Engineer: The target is a FixH family protein from Niallia: MEVVIETPETIKVNEEVVIKVLVTQGDEKVEDADKVEFEINKSGEETSEKIIGRHKGDGIYFITKTFQDVGEYSVIAHVTARDMYNMPKKEFTVVPAE

The starting binder is a nanobody: QVQLVESGGGLVQAGGSLRLSCAASGRTDSIYIMGWFRQAPGKERDIVAAILVDTGPTYYADSVKGRFTISRDNAKNTVYLQMNSLKPEDTAVYYCNARRDDDEVGIAYLSWGQGTQVTVSS

Modelled complex:
């Protein structure tokens, strides 16, 4: 089972963004994942925010989020499906609004 | 609060094996993921393996698949990393991690062990 995270490389504070994953197994788009949970961590913090993703169709699961603080962040997509577990990670930067 | 204590690191020849242990104590009933990360000098801390505590599915980084196995004992307070066919590239400090969600509403607490050194000589 493959899980690919899609986020902008940079995100502006106070701007709503969509964070999503594409979940596949071979050529099949996995539309029936048991759980898709996004874990967002600001670098240096011992807590993370957990947000349940919603299936948009075609194996795409997503959340929307507005960031209040600048800094370096990561997102981990915790995906359980087909008795499998994947947890890819992607880093991104939140910058000031212009 | 969760305390994590790693053990089992050491010096081993390439092709050898080690078994790491991580004992969790404290508020362990809210732990939902345990895992192993590693950090080589000058590099970032990277995921090696993780296990979902209640359901049991495992995750492995591609660089260790087929060589490493994460497991948990019946008491649910200790996880292991069996490392076989070790390579010099596996040399790192290995950290145990636990994710805990005490109040269930959208927050995870991350706890880390102090780390255990694994050195693989050629």
């Amino acid at each position: 089972m493959e899980v690919v995270i899609e986020t902008p490389e940079t995100i502006k504070v106070n701007e709503e963004v969509v964070i999503k994953v594409l979940v596949t197994q071979g050529d099949e788009k996995v539309e029936d994942a048991d759980k898709v949970e996004f874990e967002i961590n600001k670098s240096g913090e011992e807590t993370s925010e957990k947000i349940i993703g919603r299936h948009k169709g075609d194996g795409i699961y997503f959340i929307t989020k507005t960031f209040q603080d600048v800094g370096e962040y990561s997102v981990i997509a915790h995906v359980t499906a087909r008795d499998m577990y994947n947890m890819p990670k992607k880093e991104f930067t939140v910058v000031p609004a212009e | 609060q969760v305390q994590l204590v790693e053990s089992g690191g050491g010096l081993v020849q390439a092709g050898g094996s080690l078994r790491l242990s991580c004992a969790a104590s404290g508020r362990t009933d809210s732990i939902y993921i345990m895992g192993w990360f590693r950090q080589a000098p000058g590099k970032e801390r990277d995921i090696v393996a993780a296990i979902l505590v209640d359901t049991g599915p495992t995750y492995y980084a591609d660089s260790v698949k087929g060589r490493f196995t994460i497991s948990r004992d019946n008491a649910k307070n200790t996880v292991y990393l069996q490392m076989n066919s070790l390579k010099p590239e596996d040399t790192a400090v290995y950290y145990c991690n636990a994710r805990r969600d005490d109040d269930e509403v959208g927050i995870a607490y991350l706890s880390w062990g102090q780390g255990t050194q694994v050195t693989v000589s050629s």

Where do they meet?

Analyst: All structures and outcomes here come from a prediction model, and real binding may differ. Numbering is sequential along each chain, not an antibody scheme.

The binder's CDR3 runs along a target strand, with G106, A108 and L110 forming backbone hydrogen bonds to target K50, S48 and E46. Binder R99 and D101 make salt bridges to target E39 and K50. In CDR2, L52 and Y59 lie against target Y85, while framework I47 meets target M87. Each mutant is compared with the template, the best design so far.

Engineer: What do the binder substitutions Y59V and D101W do?

Analyst: The mutant ranks far lower. Y59 covers target Y85, N86 and M87, and valine has much less reach, while tryptophan cannot replace D101's salt bridge to target K50. Either loss could matter, but the binder is not placed reliably enough to read new contacts.

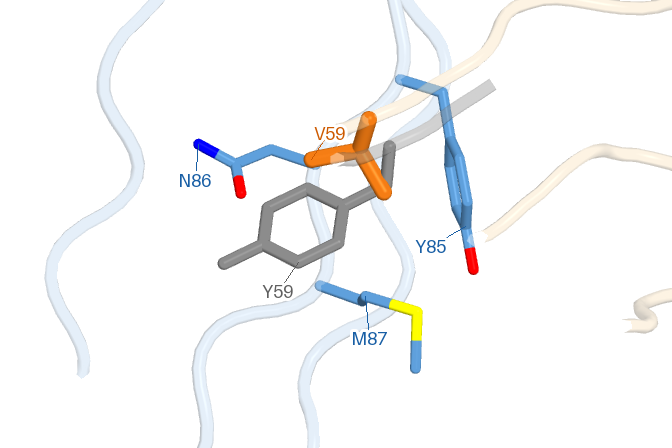
Y59V beside target Y85, N86 and M87, with the old side chain gray, the new one orange and target residues blue. Throughout, dashed lines are the polar contacts of just the one model drawn; only those that persist from model to model count as bonds in the text.

Engineer: And I33Q with P57K?

Analyst: That pair is predicted to be very damaging. I33 in CDR1 grazes target H78 and Y85, and P57 in CDR2 grazes the same tyrosine. The mutant has no dependable placement; perhaps long polar side chains suit this aromatic patch poorly.

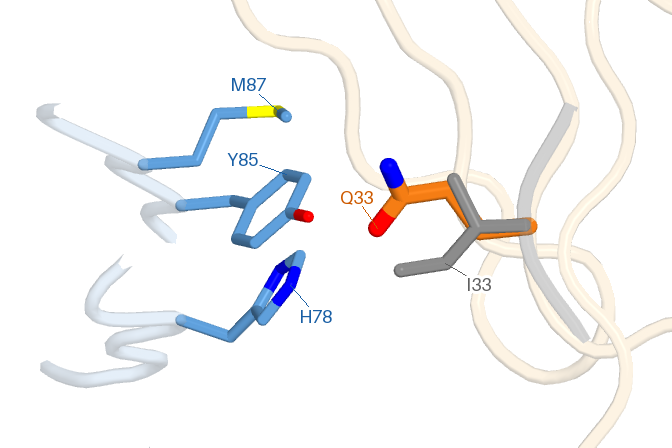
I33Q overlaid on the template's pose, with target H78, Y85 and M87.

Engineer: How about P57F and L110R?

Analyst: It comes out behind. F57 reaches target T80 and D83. R110 keeps the backbone bond to target E46 and adds a salt bridge to E39, a hydrogen bond to S48 and contact with N41. These gains do not explain the decline.

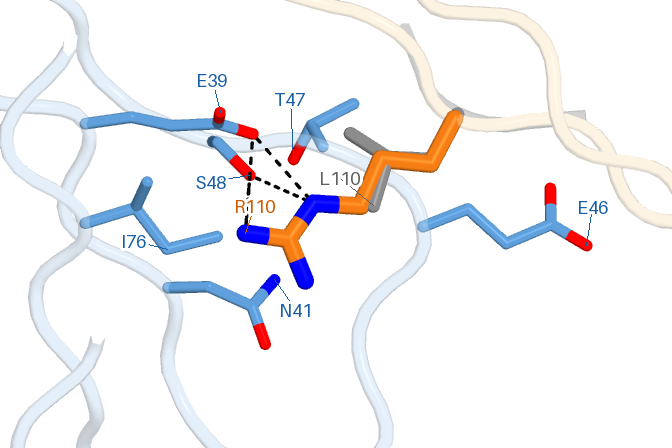
L110R among target E39, N41, E46, T47, S48 and I76.

Engineer: What happens with V53W, T58I, G106Q and I107Q?

Analyst: The modelled interface deteriorates sharply, leaving the binding position uncertain. V53 and T58 have little or no target contact, whereas G106 bonds to the backbone of target K50 and I107 rests on target T47. The glutamines may disturb that strand pairing, though no substitution is isolated.

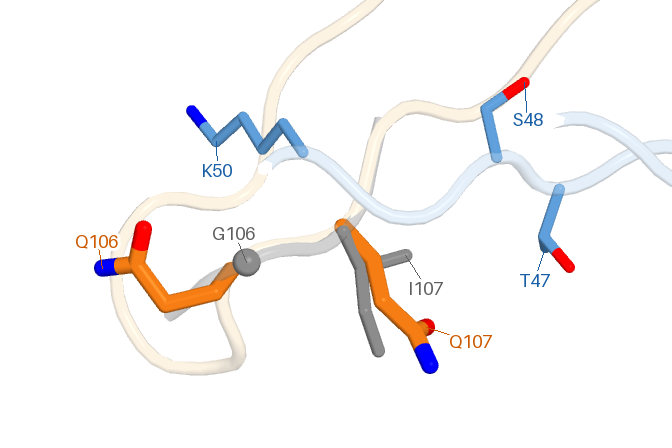
I107Q and G106Q with target T47, S48 and K50.

Engineer: What about Y32W, I33L, Y59M and Y109E?

Analyst: This mutant ranks higher and becomes the template. In CDR1, Y32 only skims target E39 and K50, but the larger W32 lies against K50 and H78. L33 turns a glancing contact into packing against target Y85 and M87. M59 keeps those same partners while giving up target N86. E109 sits more loosely on target T47 than tyrosine does, yet binder I107 gains target E49 and binder L110 gains T47. Fuller CDR1 packing plausibly helps, but the credit belongs to the set.

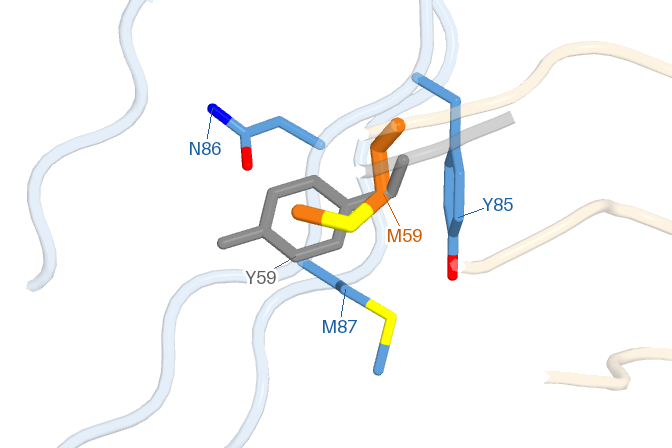
Y59M with target Y85, N86 and M87.

Engineer: From there, what do L33V, L52V, M59V and A108W give?

Analyst: They are computed to be strongly unfavorable. V52 and V59 keep their partners, but V33 loses target M87 and hardly reaches Y85. W108 spreads over target E37, E39, K50 and H78, while binder W32 loses K50 and binder I107 loses target E49. The two tryptophans may be competing for one surface.

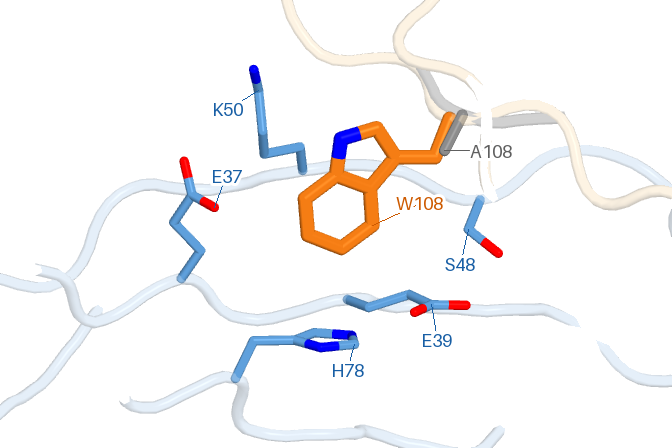
A108W with target E37, E39, S48, K50 and H78.

Engineer: And L33T with A108E?

Analyst: The mutant falls far behind in the prediction. T33 only brushes target Y85, and E108 loses alanine's backbone bond to target S48. The binder shifts: its W32 packing and G106 bond with target K50 disappear, as does R99's packing against target E39. Binder E109 ends up near that same glutamate, suggesting charge repulsion.

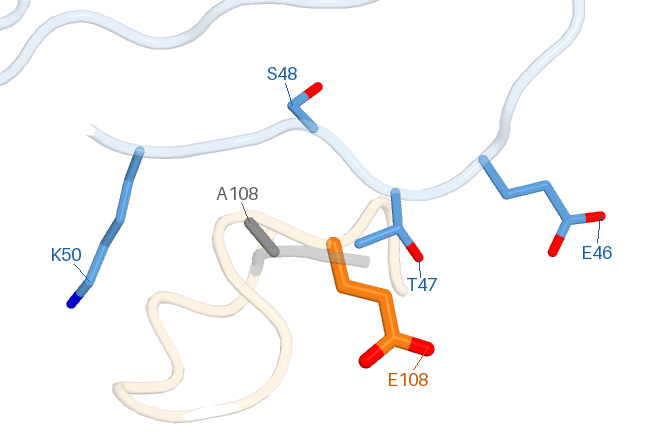
A108E with target E46, T47, S48 and K50.

Engineer: How do L52F and P57N fare?

Analyst: They rank much lower, with no trustworthy arrangement of the complex. In the template, L52 presses against target Y85 and P57 lightly meets it. A rigid phenyl ring might crowd that tyrosine, although the asparagine could also contribute.

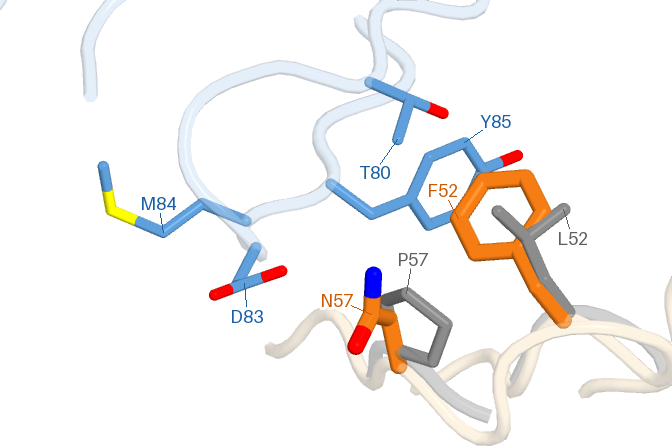
L52F and P57N overlaid on the template's pose, with target T80, D83, M84 and Y85.

Engineer: What about W32Y and R99Y?

Analyst: The modelled interface deteriorates greatly. Y32 retains only a faint touch on target K50 and loses H78. Y99 contacts target H78 and hydrogen-bonds to E39, but a neutral ring cannot form arginine's salt bridge. The new contacts apparently do not offset the losses.

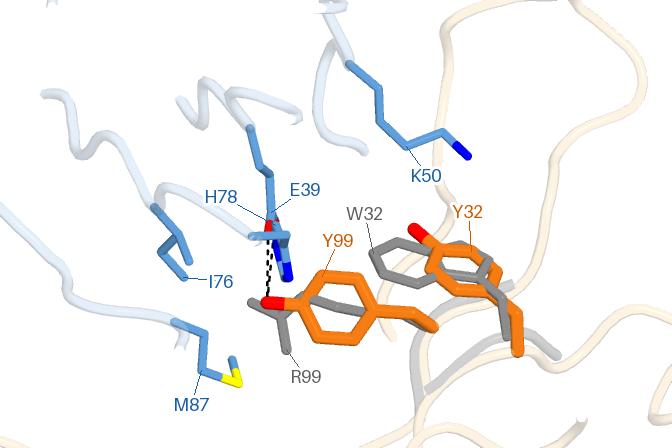
R99Y and W32Y with target E39, K50, I76, H78 and M87.

Engineer: Suppose the substitutions are W32Y, M59Y, E109Y and L110R?

Analyst: Together they are predicted to be highly damaging. Y59 regains target N86 and Y109 settles on target T47, but Y32 lacks the contact with target H78, and binder I107 loses target E49. R110 trades leucine's packing against target E46 and T47 for hydrogen bonds to N41 and the E45 backbone. Both mutants carrying R110 rank lower, hinting that leucine fits better.

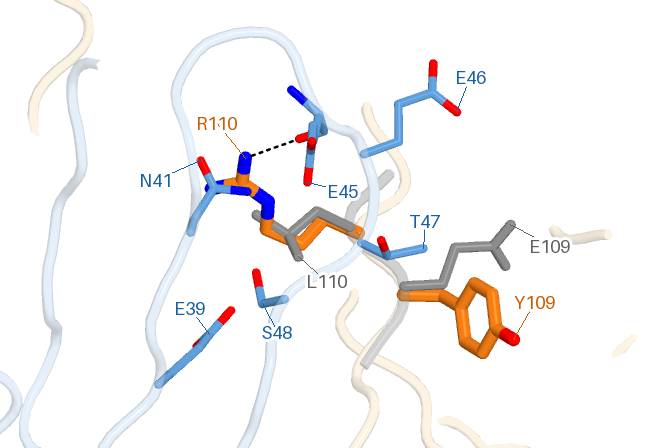
L110R and E109Y with target E39, N41, E45, E46, T47 and S48.

Engineer: And P57E, R99P, G106S and E109W?

Analyst: That mutant comes out far behind, and its contacts cannot be assigned. Proline removes R99's salt bridge to target E39 and restricts the backbone, while E57 could bring negative charge near target D83. The effects of S106 and W109 along the paired strand cannot be separated from these.

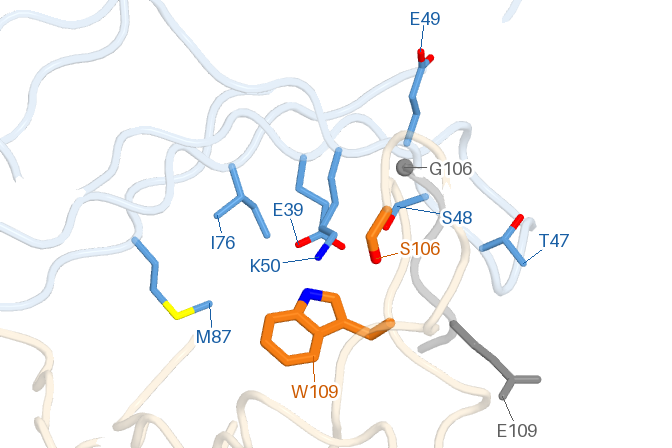
E109W and G106S overlaid on the template's pose, with target E39, T47, S48, E49, K50, I76 and M87.

Engineer: What does W32Y do alongside L52F?

Analyst: The pair is computed to be very unfavorable, with no settled binding position. It shrinks the ring lying against target K50 and H78 and enlarges the side chain on target Y85. Each substitution also appears in earlier low-ranking mutants, so either may be responsible.

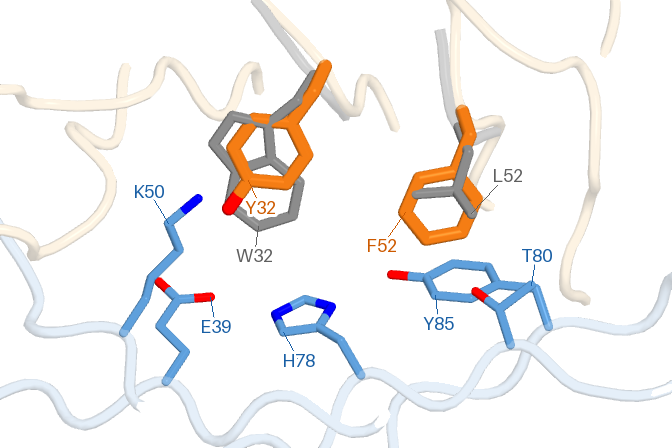
W32Y and L52F overlaid on the template's pose, with target E39, K50, H78, T80 and Y85.

Engineer: How about P57L and G106A?

Analyst: The modelled interface improves, making this the new template. Where proline only grazes target Y85, L57 lies across D83, M84 and Y85. A106 keeps glycine's backbone bond to target K50. Leucine may fill out the patch and alanine may steady the strand, but their contributions are not separated.

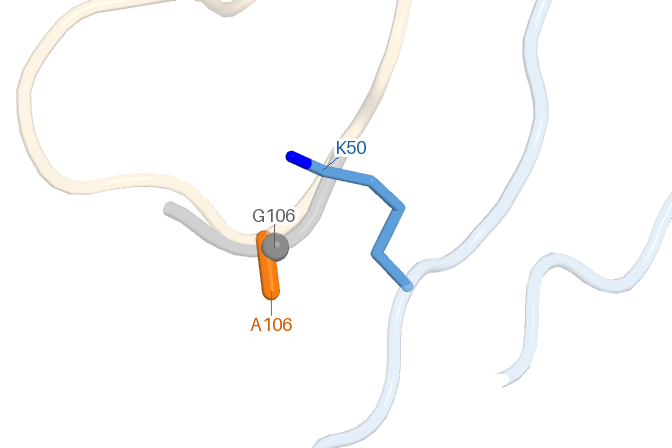
G106A with target K50.

Engineer: What follows from L52F, L57W, M59Y and A108T?

Analyst: The mutant ranks far lower. F52 still meets target Y85, W57 adds target T80 and a hydrogen bond to the D83 backbone, and Y59 adds target N86. T108 keeps its backbone bond and gains packing against target E39 and S48. The contacts do not account for the drop, though crowding is possible.

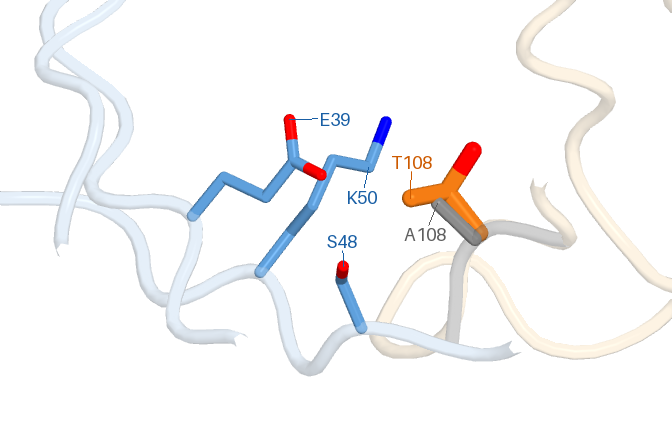
A108T with target E39, S48 and K50.

Engineer: And L52F, A106Q, I107E and L110E?

Analyst: They are predicted to be severely damaging, and the binder's position becomes unclear. Glutamates replace I107 and L110, nonpolar side chains resting on target T47, in a stretch that carries target E45, E46 and E49. Repulsion is a reasonable inference, with F52 and Q106 as further suspects.

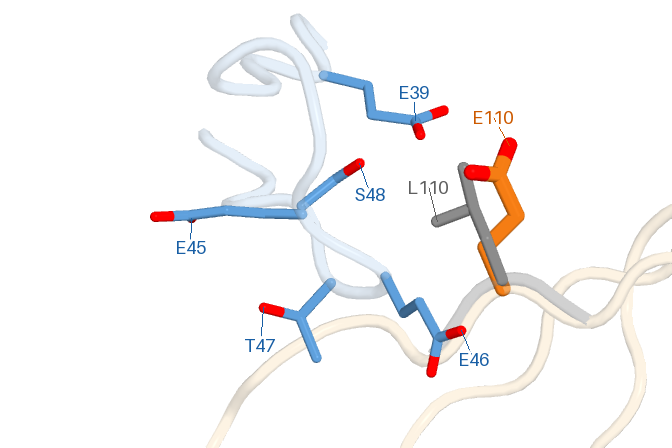
L110E overlaid on the template's pose, with target E39, E45, E46, T47 and S48.

Engineer: What about L57A, D101R, I107P and E109D?

Analyst: This set comes out far behind, without a reliable geometry. Alanine lacks L57's reach over target D83 to Y85, and R101 replaces the acidic partner of target K50 with a like charge. Proline may also distort the CDR3 strand beside target T47. D109 shortens a side chain that has little contact.

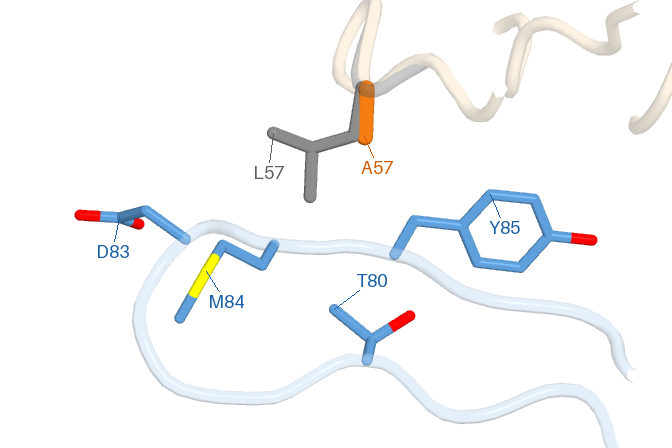
L57A overlaid on the template's pose, with target T80, D83, M84 and Y85.

Engineer: Which design is best overall?

Analyst: The one carrying Y32W, I33L, P57L, Y59M, G106A and Y109E, which ranks far higher than the start and has a confidently predicted interface: QVQLVESGGGLVQAGGSLRLSCAASGRTDSIWLMGWFRQAPGKERDIVAAILVDTGLTMYADSVKGRFTISRDNAKNTVYLQMNSLKPEDTAVYYCNARRDDDEVAIAELSWGQGTQVTVSS

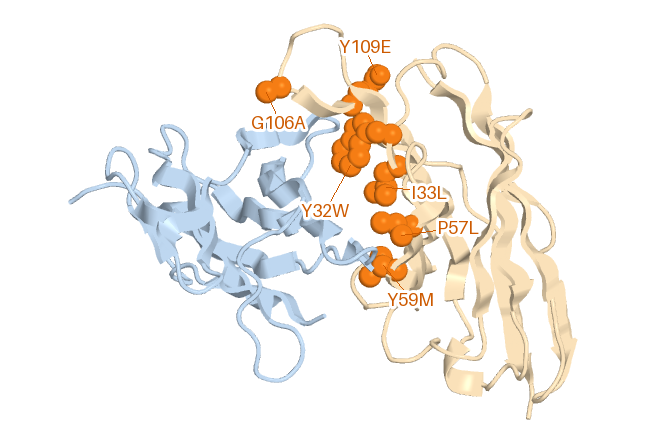
The final complex, with the target pale blue, the binder pale orange and side chains that differ from the start as orange spheres.

Engineer: So what does this target want from a binder?

Analyst: The predictions favor flexible, medium-sized nonpolar side chains around target Y85 and M87, supplied by binder L33, I47, L52, L57 and M59, plus a broad ring, W32, over target K50 and H78. They also favor CDR3 pairing with the target backbone from E46 to K50, using small residues at binder 106 and 108 and nonpolar ones at 107 and 110. Binder R99 and D101 provide opposite charges for target E39 and K50.

On the binder, the predictions argue against phenylalanine at 52, shorter or polar residues at 33, returning to tyrosine at 32, enlarging A108, acids at 107, 108 or 110, and removing either salt bridge. Every mutant combines substitutions, so these preferences are inferred from patterns, and extra contacts alone do not ensure a higher rank.